# Substitutions in a nanobody against QueH

The target was the epoxyqueuosine reductase QueH from Candidatus Komeilibacteria.

Target sequence: MVKNQEKMLLHTCCAPCAIFVVQQLVEHYDLTIFFYNPNIQPDQEYQKRKAEVVNWAQKINIKIVESDYDVASWQQIINGHEDDHEGGGRCSLCFQLRLSKTAEYAQQHNYDIFTTTMSISPHKNAVVLNGIGEQASKEWQIKYLPADWKKQDGFKKAVVLSKEANFYRQDYCGCLYSLQESKSRRTLKEKYEII

Starting nanobody, numbered sequentially along the chain: QVQLQESGGGLVQAGGSLRLSCKASGIESSHYTVTWYRQAPGKERELVALIIIEDNTYTVDSVKGRFTISRDNVQNTVYLEMNNLKPEDTAVYYCNAFLLREFAAYWGQGTQVTVSS

In silico complex, binder last:
Amino acid sequence: MVKNQEKMLLHTCCAPCAIFVVQQLVEHYDLTIFFYNPNIQPDQEYQKRKAEVVNWAQKINIKIVESDYDVASWQQIINGHEDDHEGGGRCSLCFQLRLSKTAEYAQQHNYDIFTTTMSISPHKNAVVLNGIGEQASKEWQIKYLPADWKKQDGFKKAVVLSKEANFYRQDYCGCLYSLQESKSRRTLKEKYEII
Amino acid sequence: QVQLQESGGGLVQAGGSLRLSCKASGIESSHYTVTWYRQAPGKERELVALIIIEDNTYTVDSVKGRFTISRDNVQNTVYLEMNNLKPEDTAVYYCNAFLLREFAAYWGQGTQVTVSS
């Protein structure tokens, strides 16, 4: 085991999002998965996605932290943004909550660096995500690893790995408002990889 | 108590310019995200621009090149410079601040921008 690897906290939205990203990180960091996604609804979907991440992390011997399912805090933050299009104001607030909580946990538990799987999704703006991560880094005094996991066919590679692992096929990012928008979409590729 | 106050709205002719201000008070942290939204009558509230630490900014395509967001940390104020205004820019403009340590978002009351043709 490498003795000088930095301790990294990886915010993880789901197993399909994480499988490629973990492969990029596991040889360079002492990696822990952080599952904090109060946006995922209904509860059955939340439990299904959480259970898959937990089971997968155990199989690959990666540590995992399961954080609170605090739907009420999420709803208060996105109040007034229910009708925003995916990638707009609701999603920006959702990213801010999830990345700020990740940075807080990392600081409180002596991690060296944090990052997120979220930029693997073609529907999530990596510039916005990385800006929020850098702000959280300054606020909590924890290093942030900026990344755009979509680059160099990262999204396609994640899809291939997810199919090989027989992961649950998701058809919306997780919140009920994005589910309504997703139902008006027809592409299997977009539905499978909404994260 | 955190409070945000927008100002600088008004009536302007198409092609004109306005500068909106979002002044924050009651914030102890020096680091918070500010986002400008707008809501036209009968329409959904939409993101216009956001500013994060340093020079990291994002503007939506419909206003790219016309609107610029900036921050004055001494005055605790975020600006939205709106140039070459069009009638479709008519809306109530709101600022929102996300305070990372509080895990909380705060809204201003909004300022009306009306662009006549």
């Amino acid at each position: 085991m490498v003795k000088n690897q930095e301790k990294m906290l990886l915010h993880t939205c789901c197993a399909p999002c994480a499988i490629f990203v973990v492969q990029q990180l596991v040889e360079h960091y002492d990696l822990t998965i952080f599952f904090y996604n109060p946006n995922i609804q209904p509860d059955q979907e939340y439990q299904k996605r959480k259970a898959e991440v937990v089971n997968w992390a155990q199989k690959i011997n990666i540590k995992i932290v399961e954080s609170d399912y605090d739907v009420a805090s999420w709803q208060q933050i996105i109040n007034g943004h229910e009708d925003d299009h995916e990638g707009g104001g609701r999603c920006s607030l959702c990213f801010q909550l999830r990345l700020s909580k990740t940075a807080e946990y990392a600081q409180q538990h002596n991690y060296d660096i944090f990052t997120t799987t979220m930029s693997i999704s073609p529907h999530k703006n990596a510039v916005v995500l990385n800006g929020i991560g850098e702000q959280a880094s300054k606020e909590w005094q924890i290093k942030y690893l900026p990344a755009d996991w979509k680059k160099q066919d990262g999204f396609k590679k994640a899809v291939v790995l997810s199919k090989e692992a027989n992961f649950y096929r998701q058809d919306y990012c997780g919140c009920l408002y994005s589910l309504q928008e997703s139902k008006s979409r027809r592409t299997l590729k977009e539905k499978y990889e909404i994260i | 108590q955190v409070q945000l106050q927008e100002s600088g709205g008004g009536l302007v002719q198409a092609g004109g310019s306005l500068r909106l201000s979002c002044k924050a008070s009651g914030i102890e942290s020096s680091h918070y995200t500010v986002t400008w939204y707008r809501q036209a009558p009968g329409k959904e509230r939409e993101l216009v621009a956001l500013i994060i630490i340093e020079d990291n900014t994002y503007t939506v395509d419909s206003v790219k090149g016309r609107f610029t967001i900036s921050r004055d940390n001494v005055q605790n104020t975020v600006y939205l410079e709106m140039n070459n205004l069009k009638p479709e820019d008519t809306a109530v403009y709101y600022c929102n601040a996300f305070l990372l340590r509080e895990f909380a978002a705060y809204w201003g009351q909004g300022t009306q921008v009306t662009v006549s043709s």

All structures and outcomes here were predicted computationally, and none was checked by experiment.

## Round 1: Thr33Tyr

The Thr33Tyr change seemed to hurt predicted binding badly. In the nanobody's CDR1, Thr33 had hydrogen-bonded to target Gln96 and Gln135. The variant could not be placed reliably on QueH, perhaps because a tyrosine ring was too bulky for this polar spot.

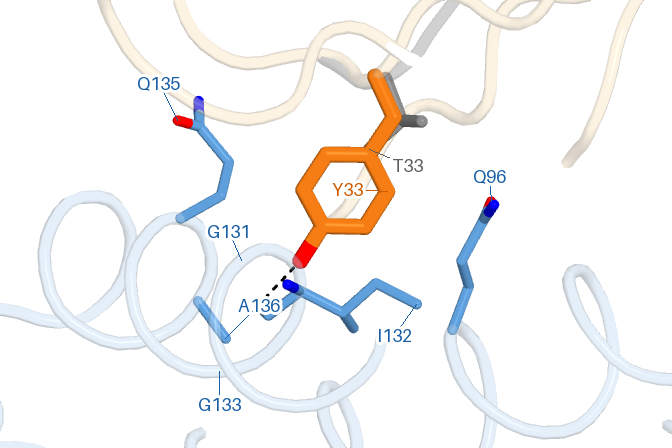
Thr33Tyr near target Gln96 and Gln135, with the old side chain gray, the new one orange and target residues blue. Throughout, dashed lines are the polar contacts of just the one model drawn; the text goes by what most predictions agree on, which may be fewer bonds.

## Round 2: His31Ile/Glu54Gly

His31Ile/Glu54Gly gave a worse predicted binder than the starting design. His31 had hydrogen-bonded to target Glu139, and Glu54 in CDR2 had formed a salt bridge with target Lys138. Neither new side chain could make those bonds, but the modelled complex was uncertain and the two effects could not be separated.

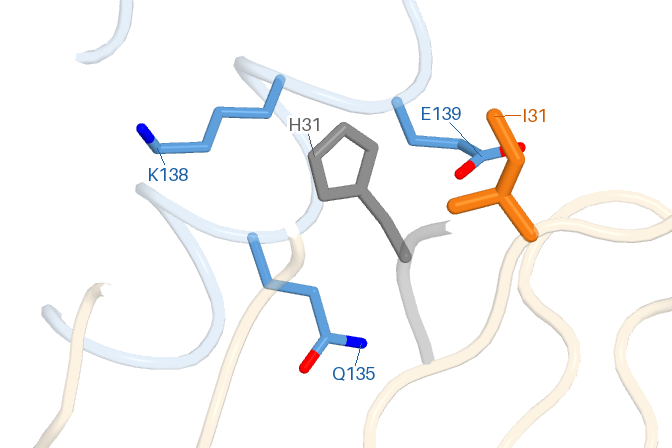
His31Ile near target Gln135, Lys138 and Glu139.

## Round 3: Ala105Asp

Ala105Asp was predicted to make the nanobody a much looser binder. Ala105 in CDR3 had only grazed target Ile77 and Leu93. No dependable binding mode emerged, possibly because a charge was costly to bury beside these hydrophobic residues.

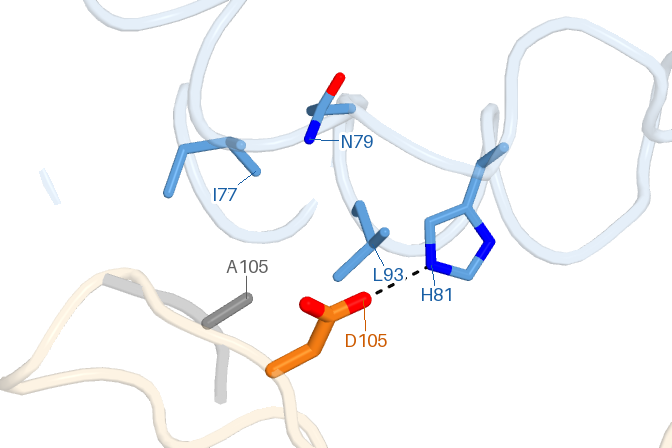
Ala105Asp near target Ile77, His81 and Leu93.

## Round 4: Ile53Val/Phe98Leu

The Ile53Val/Phe98Leu change appeared to weaken modelled binding greatly. Ile53 in CDR2 had rested against target Glu134, Gln135 and Lys138, and Phe98 in CDR3 against target Ile77, Gln96 and Leu97. Either smaller side chain may have lost packing, though the structure was too uncertain to tell.

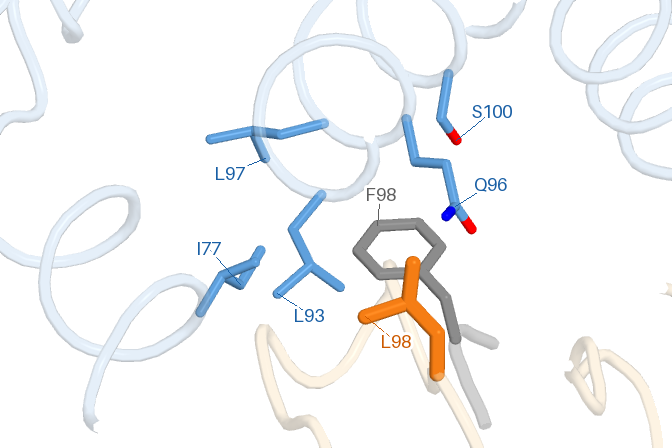
Phe98Leu near target Ile77, Gln96 and Leu97.

## Round 5: Ile53Tyr

Ile53Tyr brought essentially no change in predicted binding, so the starting design was kept. The tyrosine still lay against target Gln135 and Lys138, but no longer Glu134. Nanobody Leu100 gained contact with target Trp140, while hydrogen bonds from Thr33 to target Gln135 and from the Leu100 backbone to target Ser100 disappeared. Position 53 apparently had room for a ring but no net benefit from it.

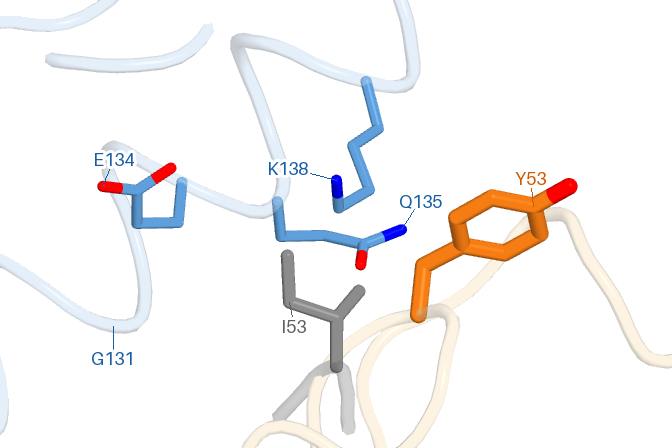
Ile53Tyr near target Glu134, Gln135 and Lys138.

## Round 6: His31Pro/Phe98Gln

His31Pro/Phe98Gln made for a much looser binder in the prediction, with no trustworthy placement on QueH. Proline could not replace the histidine's hydrogen bond to target Glu139, and glutamine offered no aromatic surface to target Ile77 and Leu97. Either loss could have contributed.

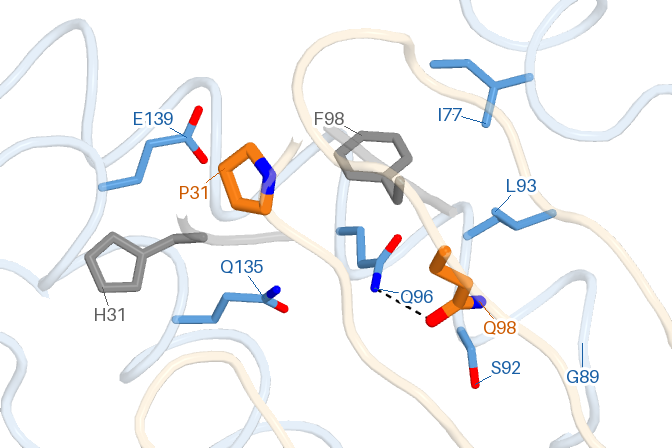
Phe98Gln and His31Pro, with target Ile77, Leu93, Gln96, Gln135 and Glu139.

## Round 7: Ile52Ser

The Ile52Ser change seemed to hurt computed binding. Ile52 in CDR2 had covered target Gly131, where the lack of a side chain exposed the helix surface. Serine was probably too small and polar to do the same, although its own contacts could not be established.

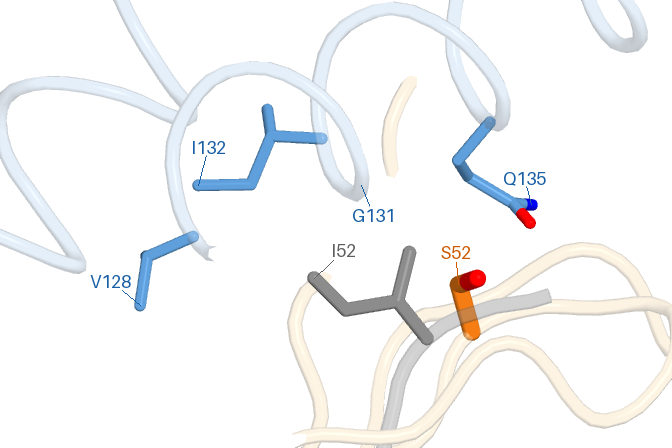
Ile52Ser near target Val128, Gly131 and Ile132.

## Round 8: Glu54Gly/Asn56Arg

Glu54Gly/Asn56Arg produced a worse predicted binder. In CDR2, Glu54 had paired with target Lys138, while Asn56 had just brushed target Gly131. Removing an acid and adding a base may have suited the lysine poorly, but the variant's position was unreliable and neither substitution was tested alone.

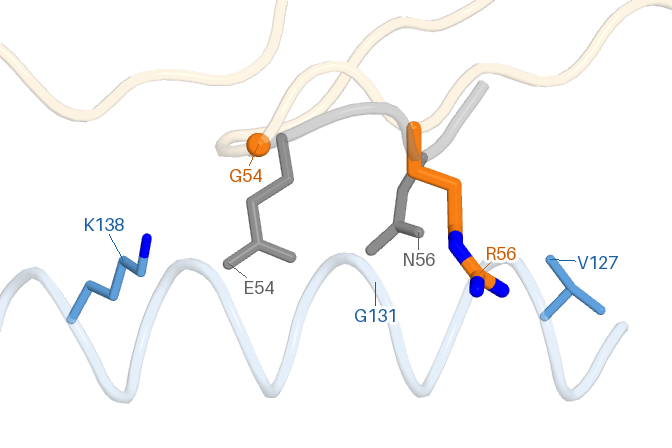
Asn56Arg and Glu54Gly laid onto the earlier design's pose, with target Val127, Gly131 and Lys138.

## Round 9: Phe98Ala

Phe98Ala was predicted to loosen binding relative to the starting design, still the best design so far. It removed the ring that had met target Ile77, Gln96 and Leu97, and left the binding mode unresolved. As a lone substitution, it suggested that this packing mattered in its own right.

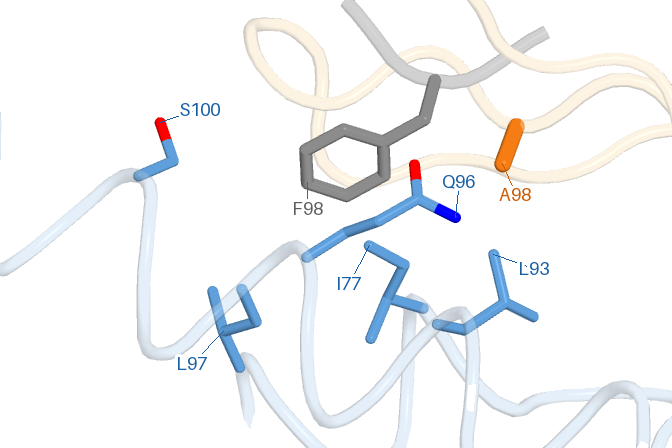
Phe98Ala near target Ile77, Gln96 and Leu97.

## Round 10: Leu100Phe

The Leu100Phe change seemed to help predicted binding greatly, and it was carried forward. In CDR3, Leu100 had contacted target Ser100, Gln135, Ala136 and Glu139. Phenylalanine kept all of these, including the backbone hydrogen bond to Ser100, and also reached target Gln96 and Ile132. The ring probably filled the space between the two helices more fully.

Elsewhere, nanobody Ile52 gained contact with target Val128, and Tyr37 lost contact with target Gly89. Hydrogen bonds from Ser29 to target Glu139 and from Thr33 to target Gln135 were also lost.

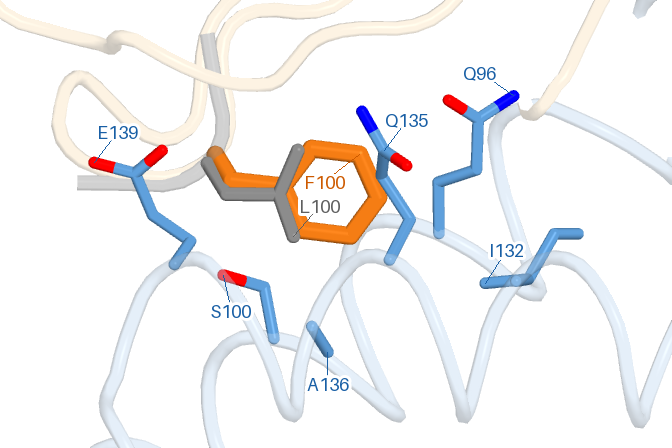
Leu100Phe among target Gln96, Ser100, Ile132 and Ala136.

## Round 11: Tyr58Phe/Ala104Leu

Tyr58Phe/Ala104Leu gave a worse modelled binder than the Leu100Phe design. Neither ring at CDR2 position 58 held a consistent target contact in this comparison, and CDR3 position 104 only skimmed target Gln76 and Ile77 before and after. Nanobody Ile52 gained contact with target Gln135, while Tyr37 lost contact with target Asp84. These shifts did not clearly explain the decline.

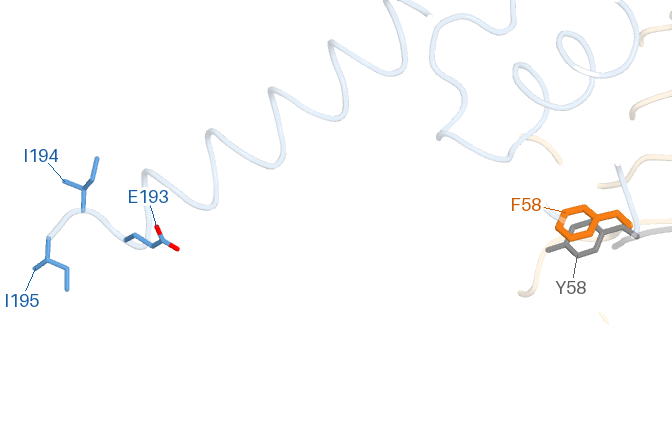
Tyr58Phe with target Glu193, Ile194 and Ile195.

## Round 12: Phe98Ile

Phe98Ile was predicted to make binding far looser than in the best design so far, where Phe98 sat against target Ile77, Leu93, Gln96 and Leu97. The variant yielded no credible complex. Together with the earlier substitutions here, this suggested that the site favored a flat aromatic ring over hydrophobicity alone.

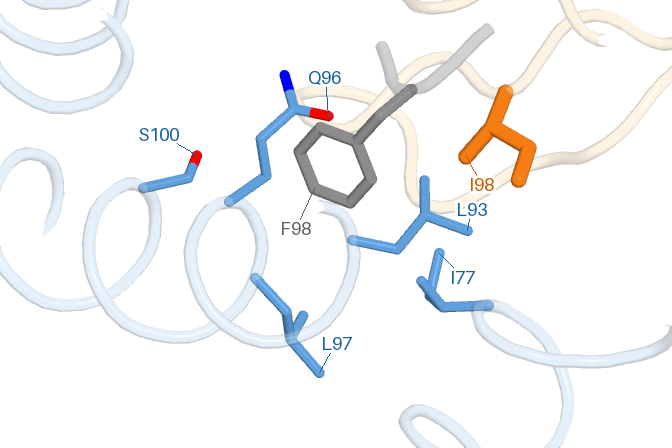
Phe98Ile near target Ile77, Leu93, Gln96 and Leu97.

## Round 13: Ile52Phe/Ala105Val

The Ile52Phe/Ala105Val change appeared to strengthen predicted binding greatly, and both substitutions were kept alongside Leu100Phe. Ile52 had touched target Val128, Gly131 and Ile132, and Phe52 covered the latter two. Val105 lost the alanine's backbone hydrogen bond to target Gln76 but extended its packing from target Ile77 to Leu93 as well. Larger nonpolar side chains may have fitted these patches better, though neither could be credited alone.

Nanobody Tyr37 also exchanged its hydrogen bonds to target His81 and Asp84 for contact with Gly89. Thr33 and Glu44 gained packing against target Gln135 and Asp83, respectively.

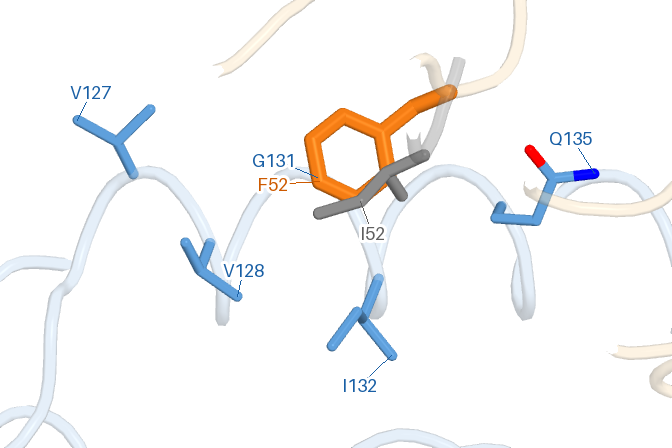
Ile52Phe near target Val128, Gly131 and Ile132.

## Round 14: His31Thr

His31Thr yielded a better predicted binder and was carried forward. Histidine had leaned on target Lys138 and Glu139, hydrogen-bonding to the latter. Threonine gave up that packing but hydrogen-bonded to target Gln135 and Glu139, with a backbone bond to Glu139 too. Its short hydroxyl side chain plausibly suited this polar helix face. Nanobody Glu44 and Phe52 gained contact with target His85 and Val128, respectively, while Tyr58 lost a hydrogen bond to target Asn125.

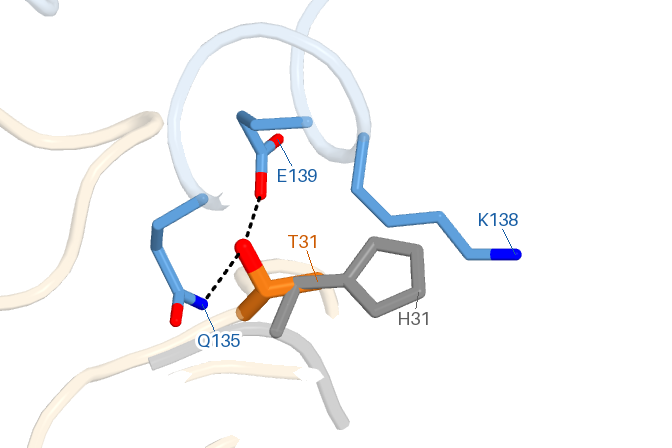
His31Thr near target Gln135, Lys138 and Glu139.

## Round 15: Leu50Thr/Phe103Trp

Leu50Thr/Phe103Trp was predicted to make a looser binder than the best design so far. Leu50 in CDR2 had lightly touched target Ser92 and Val128, whereas threonine made no lasting contact. In CDR3, Trp103 kept the phenylalanine's contacts with target Leu97, Lys101, Glu104 and Trp140, but replaced packing against target Ser100 with a hydrogen bond. The contacts did not reveal which substitution was responsible.

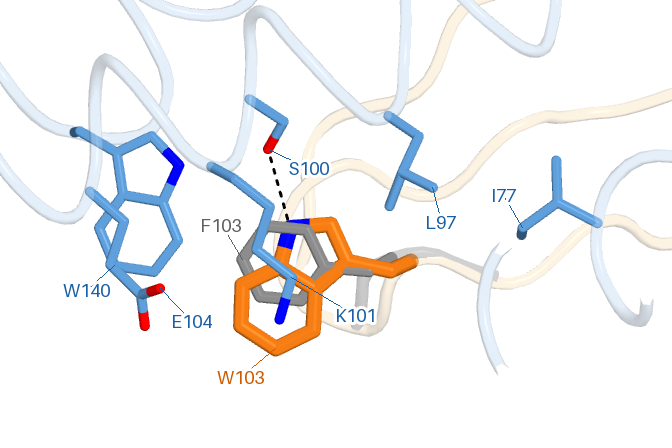
Phe103Trp near target Leu97, Ser100, Glu104 and Trp140.

## Best design and what the predictions favored

The best design overall carried His31Thr/Ile52Phe/Leu100Phe/Ala105Val and was predicted to bind far better than the starting nanobody, with a confidently modelled interface.

Final sequence: QVQLQESGGGLVQAGGSLRLSCKASGIESSTYTVTWYRQAPGKERELVALIFIEDNTYTVDSVKGRFTISRDNVQNTVYLEMNNLKPEDTAVYYCNAFLFREFAVYWGQGTQVTVSS

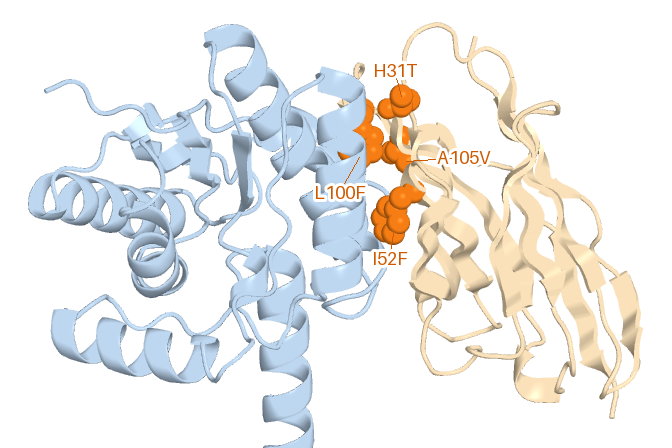
The final complex, with QueH pale blue, the nanobody pale orange and side chains that differ from the start as orange spheres.

The predictions favored an aromatic CDR3 set against the target's helices: Phe98 on Ile77, Gln96 and Leu97, Phe100 reaching from Gln96 to Ala136, and Phe103 beside Leu97 and Trp140. They also favored, as a pair, Phe52 over target Gly131 and Ile132 and a compact, nonpolar Val105 against target Ile77 and Leu93.

Around this core, small hydrogen-bonding threonines at 31 and 33 suited target Gln96, Gln135 and Glu139. Nanobody Arg101 formed a salt bridge with target Glu139, and framework residues Tyr37, Glu44, Leu47 and Trp107 met the target between His81 and Gly89, though none of these was varied.

The predictions argued against replacing Phe98, a bulky ring at 33, a small polar residue at 52 and a negative charge at 105. Combinations that removed side-chain hydrogen bonding at 31 or the acid at 54 also fared poorly.